# Shaping a nanobody against a carrier domain-containing protein

Our target is a carrier domain-containing protein from Alphaproteobacteria.

Target sequence: MDTYAAATELAYPEISEIFADVFQHAGPLTRGTSPEDVSRWDSLQHIALIRALETTFAVRLSMDEMMEIRSVGDIERVLGRHGV

Starting nanobody, numbered sequentially along the chain: QVQLQESGGGLVQPGGSLRLSCAASGFSDGIVILSWVRQAPGEGREWVSDIIVVLNMAFYADSVKGRFTIARDNVKNTLYLLMDSLKSDDTAVYYCARKDVELSDGDMTVTEHWGQGTQVTVSS

Computed backbone of the complex, before any changes:
């Protein structure tokens, strides 16, 4: 029941398109969306996710940031640190 | 050159535990993913778990979450699958697989290597 995520779009609406493309996951995302919610989120698609984020937002993610990303909320936090 | 050899399969009772090993050798300039994939008699291959080696970051199929653990010994270059709370429908040949992922500008190339498999039988 987190109405903030449902009542507002994500800080980066591009994330929804990335999830559709990388994971074939259609539908609304919340900051809590994680591999438990996304069945096609395996190792290869994690790398594909990182590439899609780097390309879409023109950033370069460190190893520590790649390990940190386990949810949509983590993605938003990492992108925020890059000033996107 | 890449070489993969599984071991540790066997017969176990339901609720039991088993540890599979995969001796994995060969160097890659790219990202290495080590995987466990299983195939039950008369069925297609089912992905079980994998790990991104450089990140030490593991992922699991829903069917095994909470019961199986993937692990790697960096010194021995050995991949493990620790299987707990085994069920009869875990009966399968378990394969170790390796994906070498090479990233270039706008492209991702994946090369796959497979072991020969080890039989796990869960029987009451």
């Amino acid at each position: 029941m987190d109405t903030y995520a449902a009542a507002t779009e994500l800080a980066y609406p591009e994330i929804s398109e990335i999830f559709a493309d990388v994971f074939q996951h259609a539908g609304p995302l919340t900051r809590g969306t994680s591999p438990e919610d996304v069945s096609r989120w395996d190792s290869l698609q994690h790398i594909a996710l990182i590439r899609a984020l780097e390309t879409t937002f023109a950033v370069r993610l460190s190893m520590d940031e790649m390990m940190e990303i386990r949810s949509v909320g983590d993605i938003e936090r990492v992108l925020g640190r890059h000033g996107v | 050159q890449v070489q993969l050899q599984e071991s540790g399969g066997g017969l176990v009772q339901p609720g039991g535990s088993l540890r599979l090993s995969c001796a994995a050798s060969g160097f890659s300039d790219g990202i290495v993913i080590l995987s466990w994939v299983r195939q039950a008699p008369g069925e297609g291959r089912e992905w079980v778990s994998d790990i991104i080696v450089v990140l030490n970051m593991a992922f699991y199929a829903d069917s095994v979450k909470g019961r199986f653990t993937i692990a790697r010994d960096n010194v021995k270059n050995t991949l493990y699958l620790l299987m707990d709370s085994l069920k009869s429908d875990d009966t399968a040949v378990y394969y170790c697989a390796r994906k070498d992922v090479e990233l270039s500008d706008g492209d991702m190339t994946v090369t796959e290597h497979w072991g020969q498999g080890t039989q796990v039988t869960v029987s009451s």

Every structure and binding effect we discuss comes from evaluating computer-generated interfaces, and none is measured.

## Round 1: M57Y, L103E, S104W

Introducing M57Y, L103E and S104W into the binder lowers its predicted affinity relative to the starting design, our reference. Y57 gains a hydrogen bond to the backbone of target I69 but loses target M67. E103 forms a salt bridge with target R51 but leaves target I47, and W104 drops the backbone hydrogen bond to R51. Perhaps the new polar contacts cannot repay the lost hydrophobic packing.

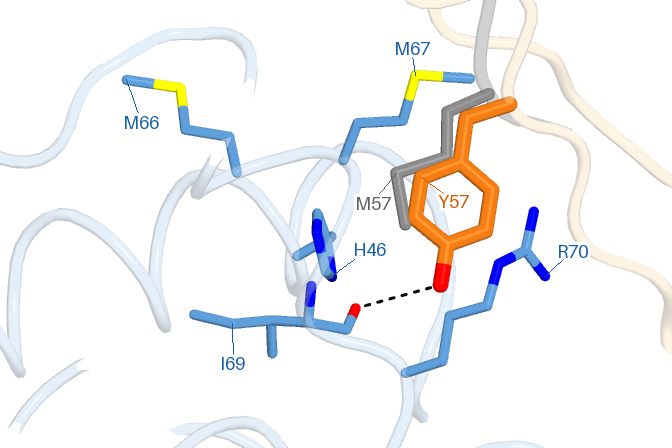
Here is M57Y near target H46, M67, I69 and R70, with the old side chain gray, the new one orange and target residues blue. Here and below, any dashes link polar atoms that lie close in one sampled model; a bond that most other predictions lack is treated as absent in the text.

## Round 2: L103F

In the L103F variant, the modelled interaction with the target is preserved. The ring rests against target I47 and R51, as the leucine does. Elsewhere, binder V101 picks up target L44, while binder W47 and D50 lose contacts around target D42 and S43. With no net gain, we keep the reference.

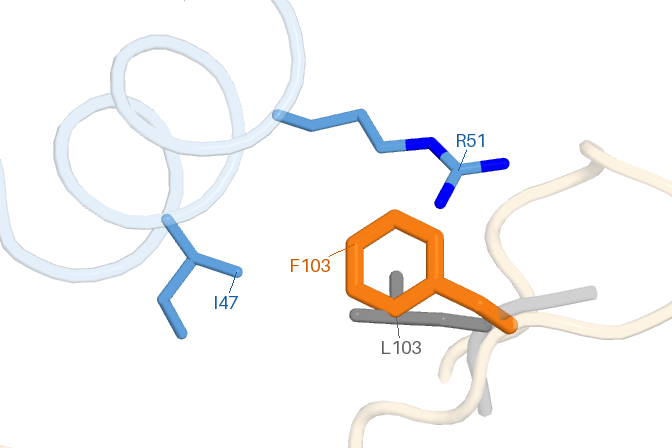
L103F appears beside target I47 and R51.

## Round 3: V101M

The short version for V101M: likely much worse binding. The valine only grazes target L44, yet with methionine there, the binder cannot be placed reliably. So faint a contact does not explain the loss; possibly the compact valine helps shape CDR3, the third binding loop.

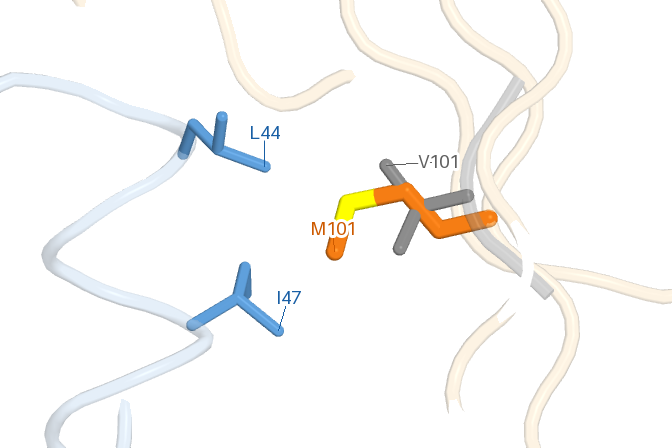
V101M is shown with target L44 and I47.

## Round 4: L55V, F59M, S104Y

Computationally, the binder carrying L55V, F59M and S104Y binds less favorably than the reference. In the reference's CDR2 loop, L55 lies against target M63, M66 and M67, and F59 covers target P35, W41, D42, S43 and H46. Trimming both may cost packing, but the variant's placement is uncertain, and S104Y could contribute too.

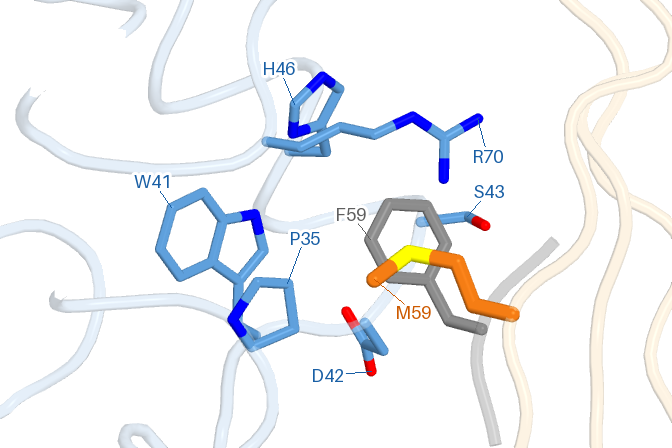
We see F59M among target P35, W41, D42, S43 and H46.

## Round 5: D50L

Introducing D50L sharply lowers the binder's predicted affinity. This framework aspartate hydrogen-bonds to both the side chain and the backbone of target S43, despite the like charge of target D42 nearby. Leucine's side chain cannot make those bonds, which may be why no dependable binding arrangement emerges.

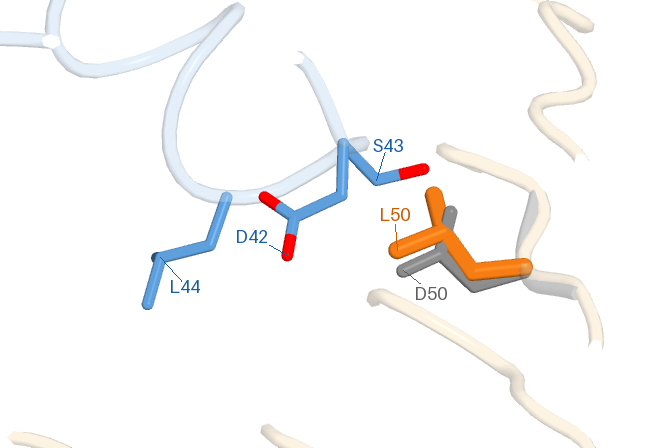
D50L is shown near target D42 and S43, with the variant laid onto the reference pose.

## Round 6: D50T, I52T, F59Q, V101I

In the variant with D50T, I52T, F59Q and V101I, the computed interaction is greatly weakened. In the reference, binder D50, I52 and F59 all converge on target S43, and I52 also meets target H46 and I47. We have no trustworthy new geometry, but shrinking the hydrophobic cover while altering the hydrogen-bonding partner plausibly undoes this cluster.

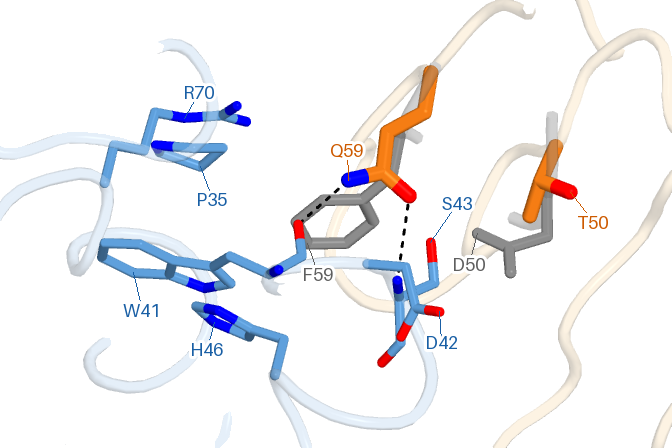
F59Q and D50T appear with target W41, D42, S43 and H46.

## Round 7: I33N, I51Y, L55F, F59W

The short version for I33N, I51Y, L55F and F59W: likely far weaker binding. Binder I33, in CDR1, normally sits against target S43, L44 and I47, a largely greasy patch that should suit asparagine poorly. The other changes all add bulk to CDR2. Without a credible model of the complex, we cannot tell which matters most.

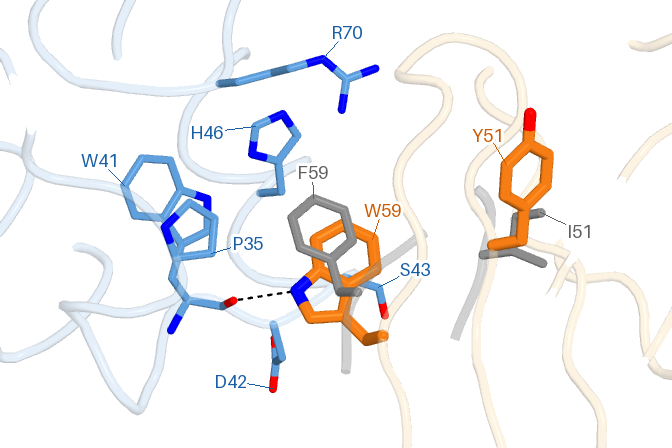
Here are F59W and I51Y, with target P35, W41, S43 and H46.

## Round 8: I51N, I52H, F59E

Computationally, the binder carrying I51N, I52H and F59E binds far less favorably than the reference. Binder I51 only brushes target S43, but I52 and F59 supply hydrophobic packing around target S43 and H46. All become more polar, and E59 could also repel target D42. That remains inference, since the variant's position is unresolved.

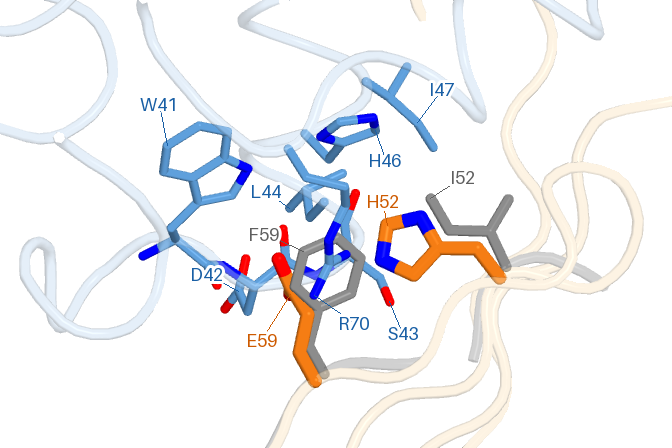
F59E and I52H are overlaid on the reference pose, near target D42, S43, H46 and I47.

## Round 9: S104D

Introducing S104D leaves the binder's predicted affinity about where it is. The hydrogen bond to target R51 comes from this residue's backbone, so aspartate makes it just as serine does. The added charge forms no salt bridge, and the reference stays.

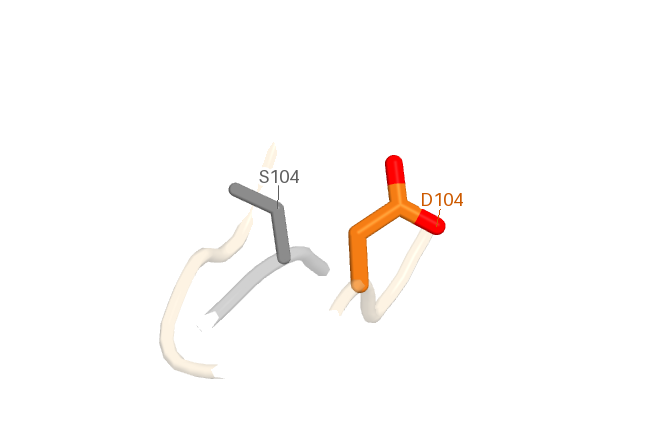
S104D is shown with no target residue close enough to draw.

## Round 10: I33W, D50Q, V101Y

In the variant with I33W, D50Q and V101Y, the modelled interaction is severely weakened. Each change enlarges a side chain facing the target's helical stretch of S43, L44 and I47. Crowding is a reasonable guess, though we have no reliable structure to check it against.

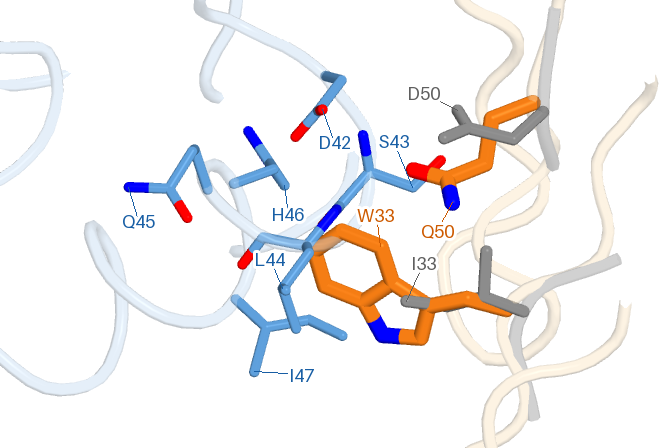
I33W and D50Q are superimposed on the reference pose, beside target S43, L44 and I47.

## Round 11: I52Q, F59S, S104Y

The short version for I52Q, F59S and S104Y: likely worse binding. The binder now docks differently. Q52 meets target M63 and M66 instead of S43, H46 and I47, S59 merely skims M63, and Y104 has no lasting partner. This suggests that the original hydrophobic side chains help set the binder's orientation.

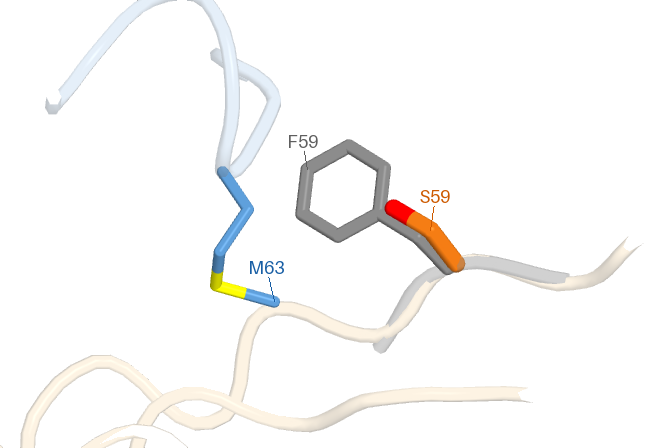
F59S appears near target M63, with the old binder laid onto the new pose.

## Round 12: D50N

Computationally, the binder carrying D50N binds unfavorably compared with the reference, still our starting design. Asparagine keeps the hydrogen bonds to target S43 and removes the like charge beside target D42, so the contacts do not explain the loss. The position appears to prefer aspartate for more than hydrogen bonding alone.

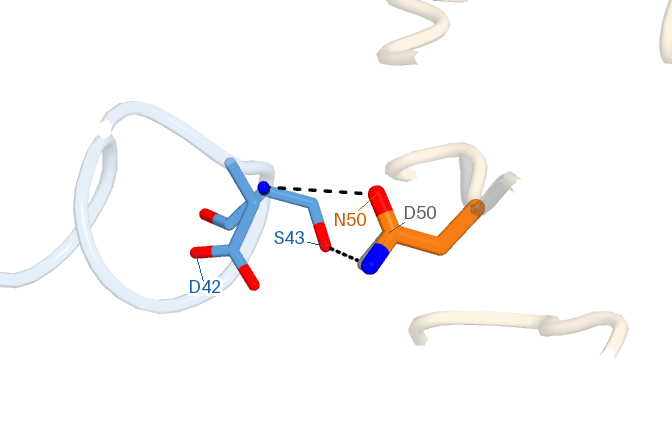
We see D50N beside target D42 and S43.

## Round 13: L55F

Introducing L55F into the binder raises its predicted affinity. The ring keeps target M66 and M67 and trades M63 for H46, while the residue's backbone gains a hydrogen bond to target R70. Binder D50 no longer sits close to the like charge of target D42, although its bond to the S43 backbone and binder W47's contact with D42 also disappear. The benefit may come from this small resettling. This variant becomes the reference.

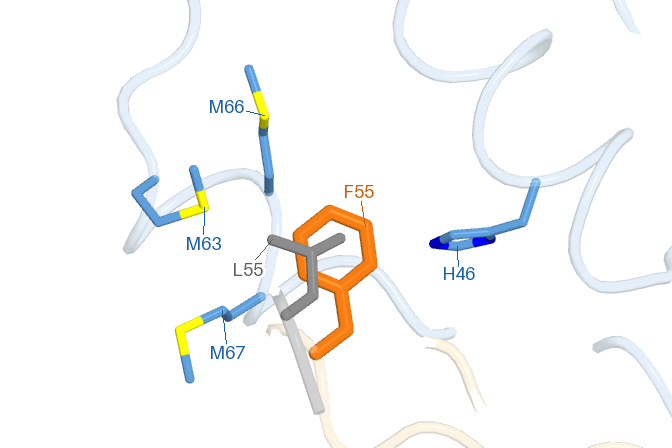
L55F is shown among target H46, M63, M66 and M67.

## Round 14: N56D, K99R, L103F, D105S

In the variant with N56D, K99R, L103F and D105S, the predicted interaction is strengthened. R99 hydrogen-bonds to target S43, where lysine has no stable contact. F103 reaches target I47 and R51, while the reference's leucine reaches only I47. Position 56 still just grazes target R70, and 105 stays unengaged. Since L103F alone is neutral in round 2, K99R is a tempting explanation, but nothing isolates it. We carry all four changes forward.

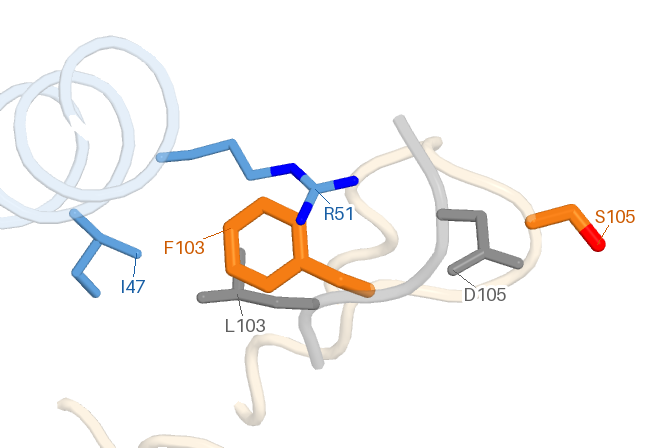
L103F and D105S appear with target I47 and R51.

## Round 15: I31F, F55L, S104D

The short version for I31F, F55L and S104D: likely better binding. F31 keeps target I47 and extends to target M66, linking two hydrophobic patches. Back as leucine, position 55 gives up target H46 and M63 but retains M66, M67 and the backbone bond to R70. Position 104 has no persistent contact before or after. The wider reach of F31 may help, though the changes share the credit, and together they give our new reference.

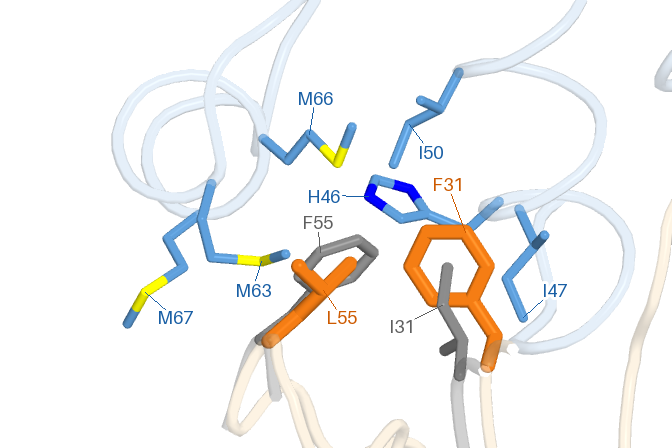
Here are F55L and I31F, near target H46, I47, M63, M66 and M67.

## Round 16: I52Y, M57E, F103T

Computationally, the binder carrying I52Y, M57E and F103T binds much less favorably than the reference. Tyrosine may crowd the space I52 fills against target S43, H46 and I47. Glutamate puts a charge where methionine lies along target H46 and R70, and threonine offers less surface to target I47 and R51. No convincing complex emerges to separate these possibilities.

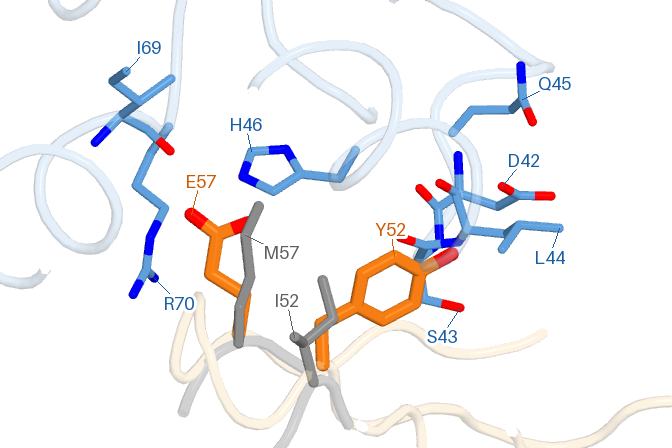
I52Y and M57E are laid onto the reference pose, near target S43, H46 and R70.

## What this target asks of a binder

The best design comes from round 15. It carries I31F, N56D, K99R, L103F, S104D and D105S, has a confidently modelled interface, and is predicted to bind far better than the start.

Its sequence is: QVQLQESGGGLVQPGGSLRLSCAASGFSDGFVILSWVRQAPGEGREWVSDIIVVLDMAFYADSVKGRFTIARDNVKNTLYLLMDSLKSDDTAVYYCARRDVEFDSGDMTVTEHWGQGTQVTVSS

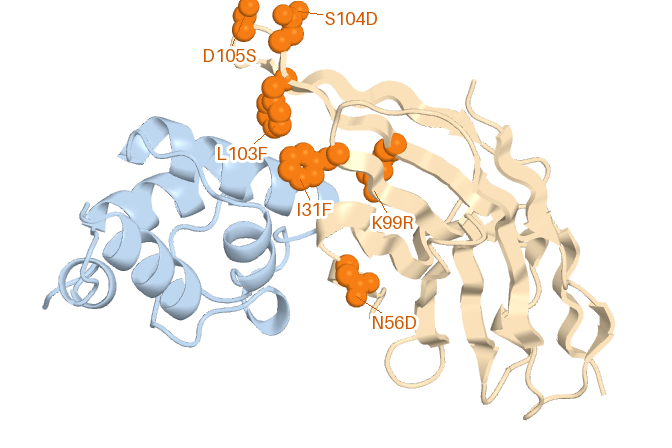
The whole complex shows the target in pale blue and the binder in pale orange, with side chains that differ from the start as orange spheres.

The predictions favor a polar anchor surrounded by hydrophobic packing. Binder D50 and R99 hydrogen-bond to target S43, and even asparagine is a poorer choice at 50. Around them, the favored binder keeps isoleucines at 33 and 52, and phenylalanine at 59 against target P35 and W41.

Target L44 and I47 are further covered by binder V101, M108, V110 and a large hydrophobic residue at 103. The target's methionines meet binder F31, V54 and either leucine or phenylalanine at 55, while binder M57 lies against target H46 and R70.

The predictions argue against replacing D50 or lengthening V101 and, on the evidence of combined changes only, against polar or bulkier substitutes at 33, 52 and 59. Small polar side chains appear well tolerated at the edge, at binder positions 56, 104 and 105.